A glutamate on one helix of Ac29, an Alphabaculovirus protein, places its negative charge among oily neighbors, including methionines and a phenylalanine. This patch is the site for a 121-residue nanobody.

Target sequence: MPALYKIYQKKEGERRRKLINQSQNDDLRRQLNEIMQIKKTLSIKIEHWERIKQITKDPREISEIERKLQCMRMEFLNFSTNKF

Starting nanobody: QVQLQESGGGLVQPGGSLRLSCAASGFTFSTAVMSWVRQAPGEGREWVSSISWFGLLEWYADSVKGRFTIARDNVKNTLYLLMDSLKSDDTAVYYCAKGKLTPDLGRADYWGQGTQVTVSS

Structure prediction before any mutation:
Amino acid sequence: MPALYKIYQKKEGERRRKLINQSQNDDLRRQLNEIMQIKKTLSIKIEHWERIKQITKDPREISEIERKLQCMRMEFLNFSTNKF
Amino acid sequence: QVQLQESGGGLVQPGGSLRLSCAASGFTFSTAVMSWVRQAPGEGREWVSSISWFGLLEWYADSVKGRFTIARDNVKNTLYLLMDSLKSDDTAVYYCAKGKLTPDLGRADYWGQGTQVTVSS
Repeated sequence: MPALYKIYQKKEGERRRKLINQSQNDDLRRQLNEIMQIKKTLSIKIEHWERIKQITKDPREISEIERKLQCMRMEFLNFSTNKF
Repeated sequence: QVQLQESGGGLVQPGGSLRLSCAASGFTFSTAVMSWVRQAPGEGREWVSSISWFGLLEWYADSVKGRFTIARDNVKNTLYLLMDSLKSDDTAVYYCAKGKLTPDLGRADYWGQGTQVTVSS
């Protein structure tokens, strides 16, 4: 059901645009804060695994850590570019 | 063309378990966040769970936390929902969806035809 689209269409007109803009601004702030918290979590995980890699000696374990780090960095980028 | 085909639904007793699968084709699976959405009779669609591109992050509706597990296999292009401790309130058609990350983030662009889950004593 395209509820978000219908809500947007329902609030047309000058008075409705002012109320929609206020609600949309609050929704946007909430979304950006959620993205920021997710990126902080990924950032902490990336830093943690980078430190583990620095003390890891087994080449096979290093390769697995590097693959995991690549996935984490790609997800961080995807959240930064809103690819969802 | 994007195709999502759900399977694994059925009739189960309360407390039972089911595993749903969703075969995906027509797009590069690892470039999409994936989710499960359900619709009970006479109700609107309810977001259930989402999983990030490589499975590093998972999200669950409060109503299913601790009972359901989302997973993805990017080699087999398949999304899963493992459902344990099923209740009658879980009775619904379950849809695999492409694109929705959380209730507030993203938008489901495509979903399949659904698979029926019925929890009845």

The nanobody's CDR2 loop surrounds that glutamate, Glu75, while CDR3 reaches the target's Gln31 and Phe84. Numbering runs sequentially along each chain, not by an antibody scheme. All structures and binding outcomes here are computed, not measured. Each trial makes one substitution in the baseline, the best binder so far.

## Trial 1: D104H

If we introduce D104H, should the binder improve?

Result: No, expect a decline.

Asp104 in CDR3 hydrogen-bonds through its backbone to the target's Gln31 but sits near the like-charged Glu34. Histidine should ease that repulsion, yet the variant cannot be placed reliably, leaving the loss unexplained.

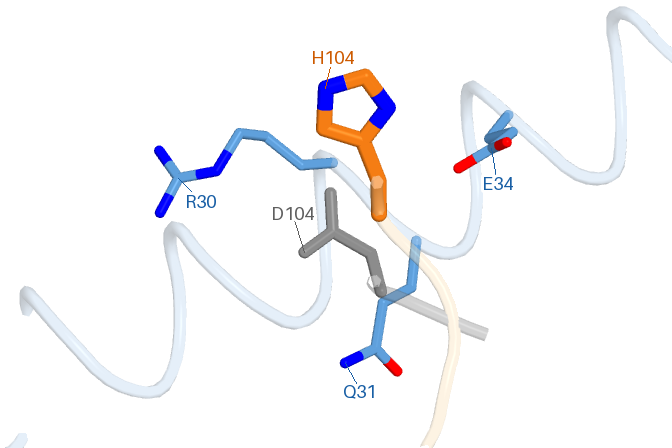
D104H, with the old side chain gray, the new one orange, and the target's Arg30, Gln31 and Glu34 blue. Each close-up shows one of several predicted models, with close polar atoms joined by dashes; the discussion ignores those that don't recur across predictions.

## Trial 2: F54S

Does the nanobody bind better with F54S?

Result: No, predicted binding is far worse.

Phe54 in CDR2 rests against the target's Cys71, Met74 and Glu75, and its backbone hydrogen-bonds to Glu75. Serine's placement is uncertain, but such a small, polar residue probably leaves this surface uncovered.

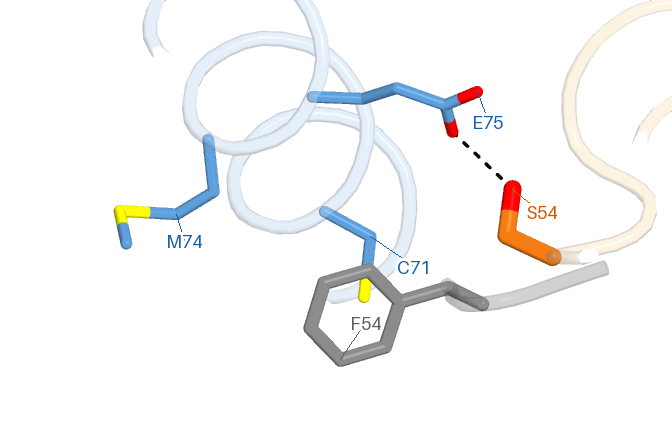
F54S beside the target's Cys71, Met74 and Glu75.

## Trial 3: S52N

What does S52N do to affinity?

Result: It sharply lowers predicted affinity.

Ser52 in CDR2 hydrogen-bonds to the target's Glu75. Asparagine can also donate hydrogen bonds but may be too long here; its geometry remains unresolved.

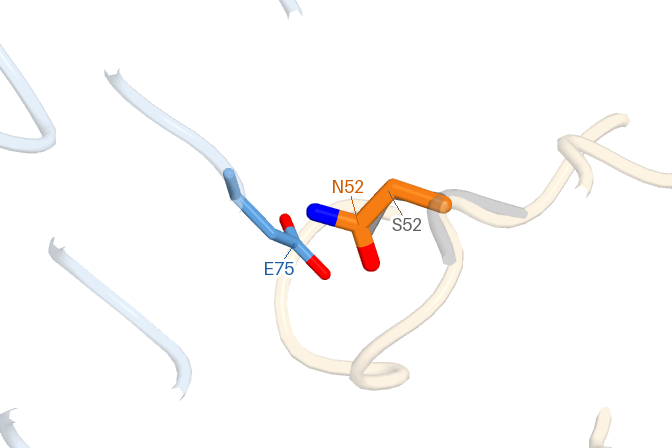
S52N overlaid on the baseline pose, with the target's Glu75.

## Trial 4: L57Y

Will L57Y keep, gain or lose binding?

Result: It is likely to lose a great deal.

Leu57 in CDR2 nestles against the target's hydrophobic Leu42 and Phe79. No dependable arrangement emerges for tyrosine, whose ring and hydroxyl may crowd them.

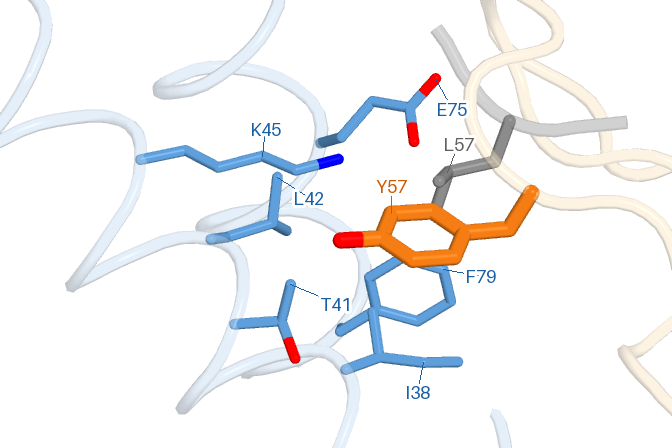
L57Y among target residues including Leu42, Lys45 and Phe79.

## Trial 5: F54L

Is F54L a gain-of-binding variant?

Result: No, a large loss is predicted.

Leucine keeps the position facing the target's Cys71 and Met74 oily, though its own contacts are uncertain. Hydrophobicity alone seems unable to replace phenylalanine's broad, flat ring.

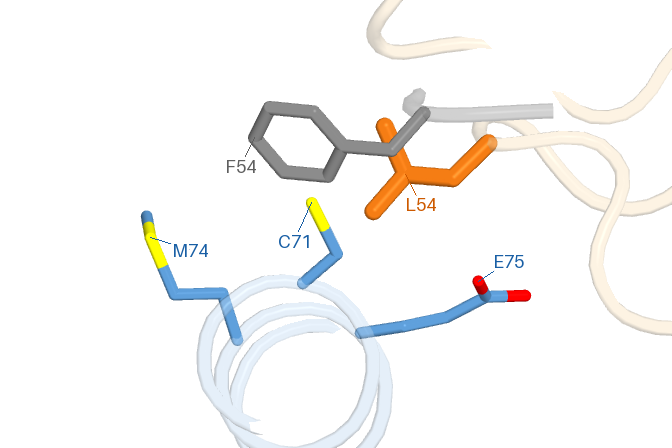
F54L with the target's Cys71, Met74 and Glu75.

## Trial 6: W59I

Is W59I deleterious to binding?

Result: Yes, it is predicted to be severely so.

Trp59 in CDR2 only grazes the target's Ile38 and Phe79, and isoleucine finds no convincing position. Such light contact hardly explains the loss; perhaps the large ring also braces neighboring binder residues.

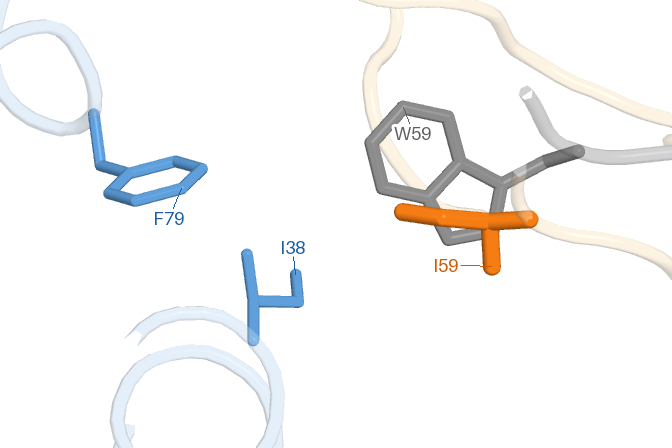
W59I near the target's Ile38 and Phe79.

## Trial 7: L105G

Should we expect an improvement from L105G?

Result: No, expect a steep decline.

Leu105 in CDR3 lies against the target's Gln31, Glu34, Ile35 and Phe84. The variant's fit is unclear, but glycine has no side chain to bridge them and may loosen the loop.

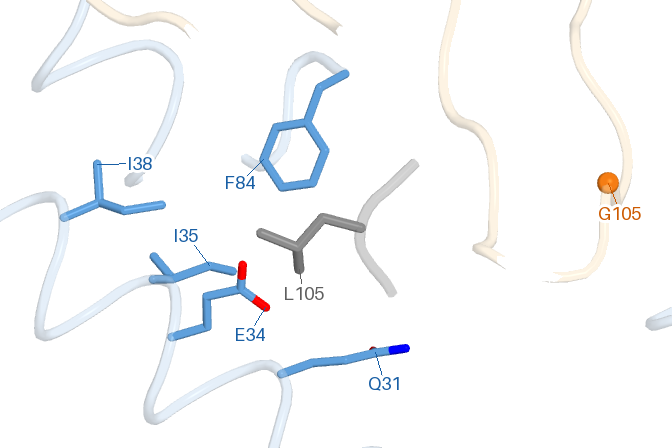
L105G overlaid on the baseline pose, near the target's Gln31, Glu34, Ile35 and Phe84.

## Trial 8: L56K

Does L56K make the nanobody bind better?

Result: No, modeled binding is much worse.

Leu56 in CDR2 covers the target's Cys71, Met72 and Glu75. Lysine could in principle pair with the glutamate, but no trustworthy pose supports that. Burying its charge by the sulfur-containing residues may cost too much.

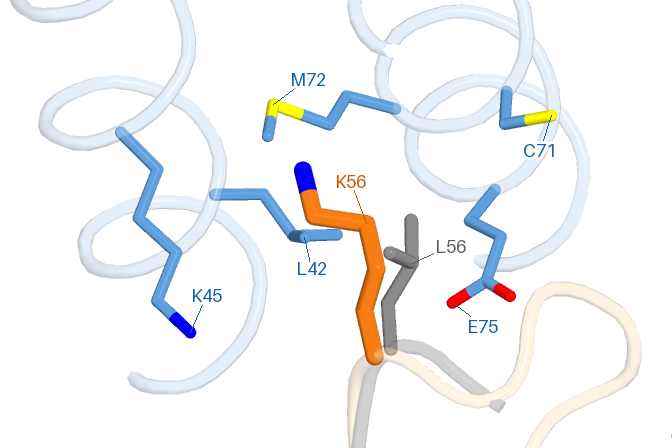
L56K overlaid on the baseline pose, near the target's Cys71, Met72 and Glu75.

## Trial 9: T102I

How does T102I affect affinity?

Result: Computed affinity falls steeply.

Thr102 in CDR3 just brushes the target's Glu34. Isoleucine trades its hydroxyl for hydrocarbon bulk, possibly unwelcome beside a charge, but its contacts are too uncertain to tell.

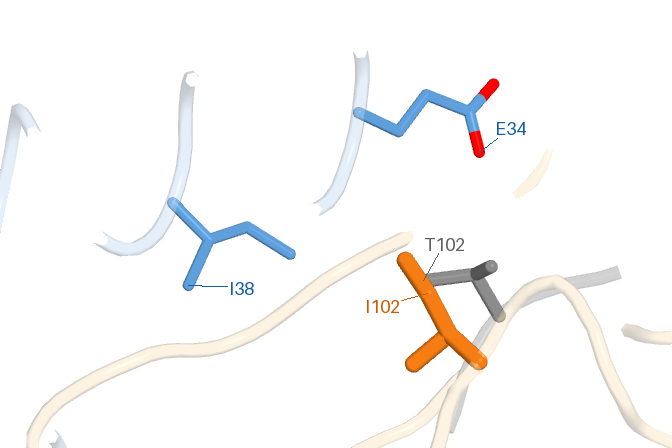
T102I beside the target's Glu34 and Ile38.

## Trial 10: G106E

Is G106E expected to keep, gain or lose binding?

Result: A heavy loss is expected.

Gly106 in CDR3 makes glancing contact with the target's Phe84. Glutamate has no settled placement, and its bulk and charge may not fit beside that ring.

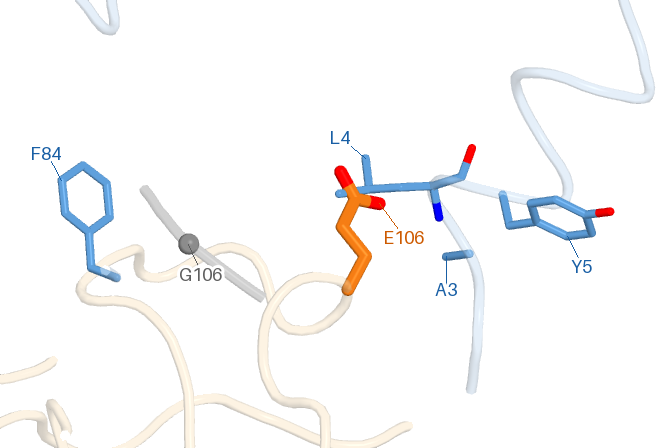
G106E overlaid on the baseline pose, with the target's Ala3, Leu4, Tyr5 and Phe84.

## Trial 11: W53N

Should W53N count as a gain of binding?

Result: No, it loses predicted binding.

Trp53 in CDR2 spans the target's Glu75, Asn78, Phe79, Lys83 and Phe84, and hydrogen-bonds to the Lys83 backbone. Asparagine, whose contacts are undetermined, is probably too small to do the same.

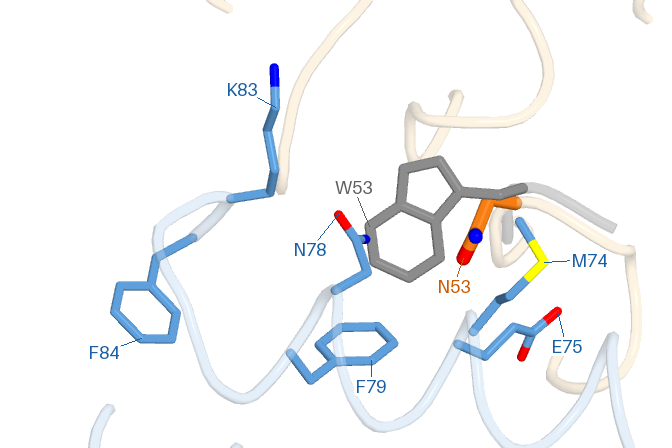
W53N among target residues including Asn78, Phe79, Lys83 and Phe84.

## Trial 12: G99H

Does G99H harm binding?

Result: Yes, the predicted harm is large.

Gly99 in CDR3 has no consistent target contact, and the variant docks ambiguously, so contacts offer no explanation. Histidine's ring may distort the loop.

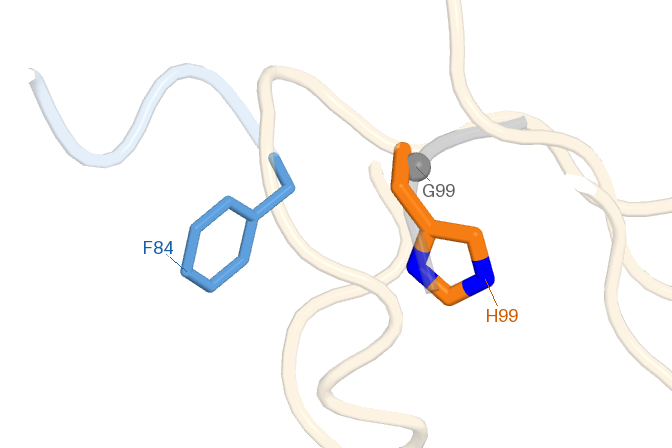
G99H overlaid on the baseline pose, with the target's Phe84.

## Trial 13: F54K

If we introduce F54K, should binding improve?

Result: No, expect a major decline.

Lysine offers a positive charge near the target's Glu75, but no reliable salt bridge appears. As with serine and leucine, losing the ring against Cys71 and Met74 is a plausible cause.

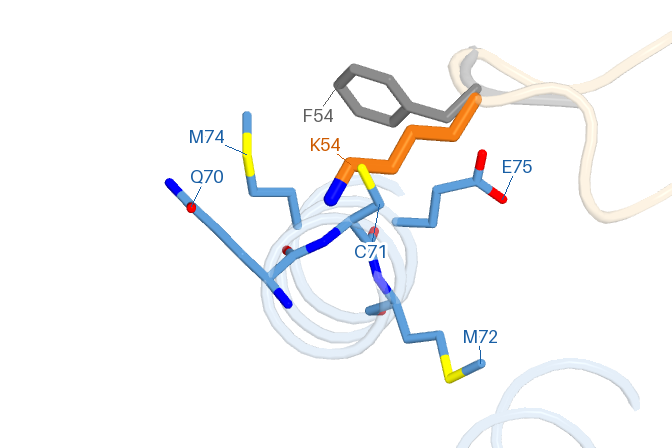
F54K overlaid on the baseline pose, near the target's Cys71, Met74 and Glu75.

## Trial 14: K100G

Does the nanobody bind better with K100G?

Result: Yes, predicted binding is better.

Lys100 in CDR3 makes no lasting target contact, while glycine lightly touches the target's Phe84. That alone explains little; shedding a long, charged side chain may help the loop settle. K100G joins the baseline.

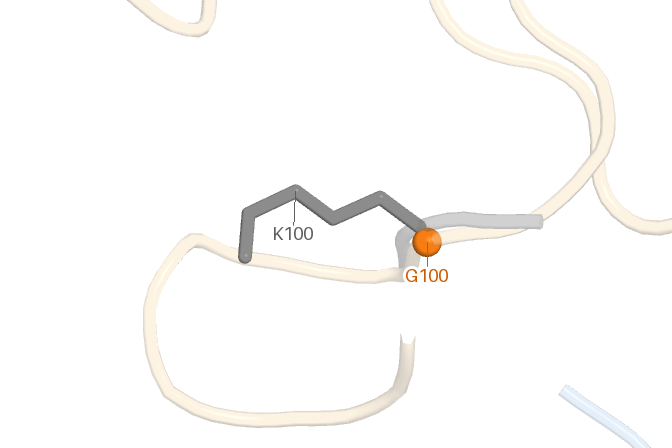
K100G, with no target residue close enough to draw.

## Trial 15: W53R

What does W53R do to affinity?

Result: It greatly lowers predicted affinity.

Arginine is large but gives no clear replacement for tryptophan's contacts with the target's Phe79 and Phe84. Together with W53N, this suggests that aromatic surface matters here.

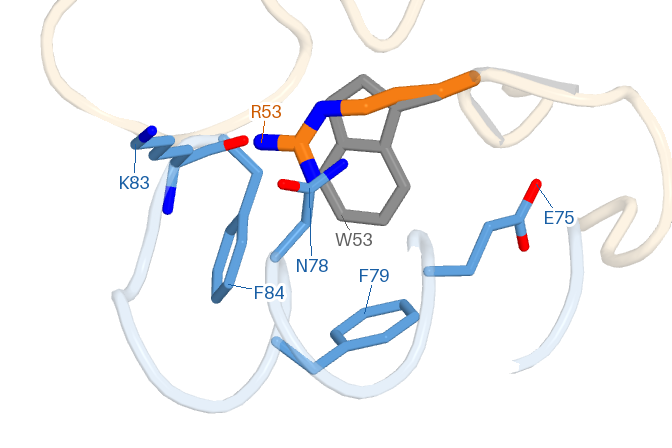
W53R overlaid on the baseline pose, near the target's Glu75, Phe79 and Phe84.

## Trial 16: F54R

Will F54R keep, gain or lose binding?

Result: It is likely to lose heavily.

Like lysine, arginine finds no secure place by the target's Glu75. Opposite charge apparently cannot compensate for removing the ring from Cys71 and Met74.

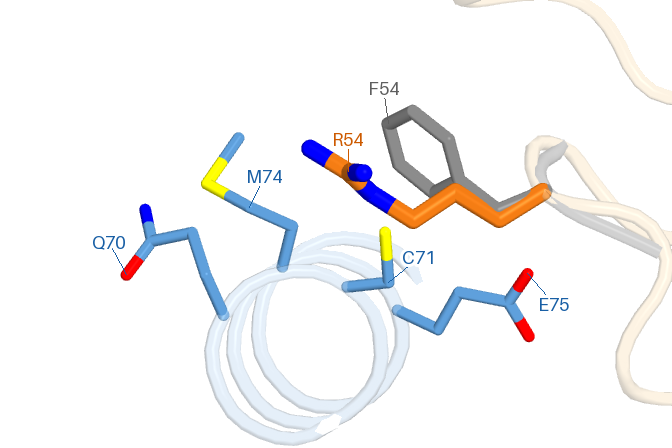
F54R with the target's Gln70, Cys71, Met74 and Glu75.

## Trial 17: L56V

Is L56V a gain-of-binding variant?

Result: Yes, it gains predicted binding.

Valine keeps leucine's contacts with the target's Cys71, Met72 and Glu75, and the binder's Leu57 now also meets the target's Lys45. Shorter than leucine and, unlike lysine, uncharged, valine may let CDR2 sit more snugly. L56V joins the baseline.

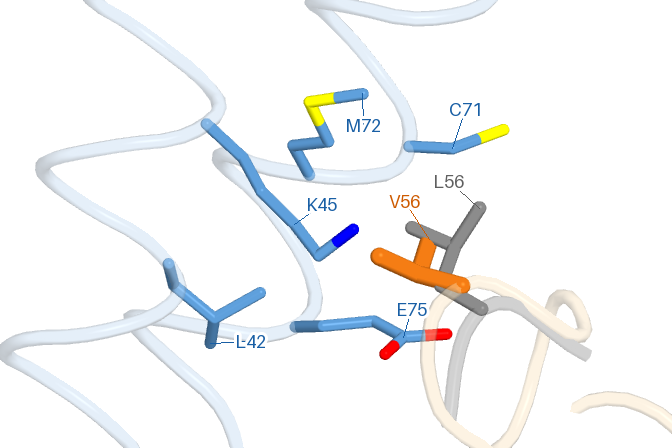
L56V with the target's Leu42, Lys45, Cys71, Met72 and Glu75.

## Trial 18: L101M

Is L101M deleterious to binding?

Result: Yes, predicted binding drops.

At this CDR3 position, both residues contact the target's Phe79 and Phe84, so contacts do not explain the difference. Flexible methionine may cost more to hold still than branched leucine.

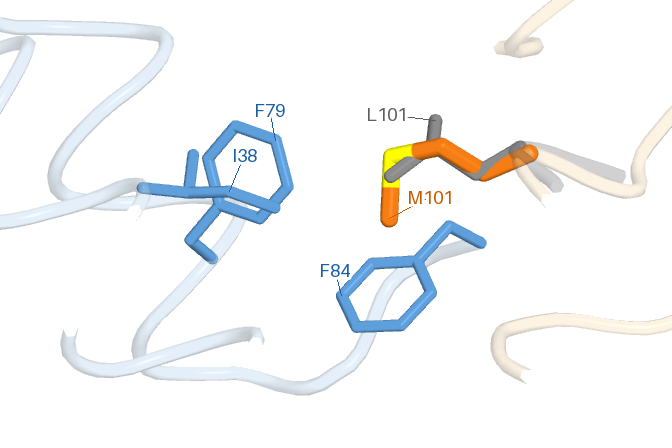
L101M beside the target's Ile38, Phe79 and Phe84.

## What Ac29 wants from a binder

The best design carries K100G+L56V. It is predicted to bind far better than the start, with moderate confidence in its modeled interface.

Final nanobody: QVQLQESGGGLVQPGGSLRLSCAASGFTFSTAVMSWVRQAPGEGREWVSSISWFGVLEWYADSVKGRFTIARDNVKNTLYLLMDSLKSDDTAVYYCAKGGLTPDLGRADYWGQGTQVTVSS

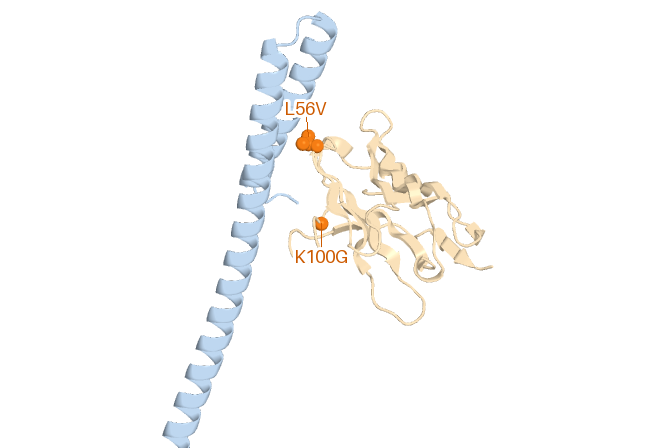
The final complex, with the target pale blue, the binder pale orange and K100G+L56V as orange spheres.

The predictions favor a mostly hydrophobic CDR2 that hydrogen-bonds to the target's Glu75 through a small Ser52 and the Phe54 backbone. They prefer aromatic residues at binder positions 53, 54 and 59: Trp53 against the target's Phe79 and Phe84, Phe54 against Cys71 and Met74, and Trp59 against Ile38 and Phe79. Compact Val56 and aliphatic Leu57 complete that face.

In CDR3, they favor Leu101 and Leu105 around the target's Phe84, with Asp104 keeping its backbone bond to the target's Gln31. Binder position 102 is better left as threonine, and positions 99, 100 and 106 fare better as glycine. The predictions argue against replacing the aromatic rings, adding bulk at these glycines, or trading hydrophobic contact for a positive charge near the target's Glu75.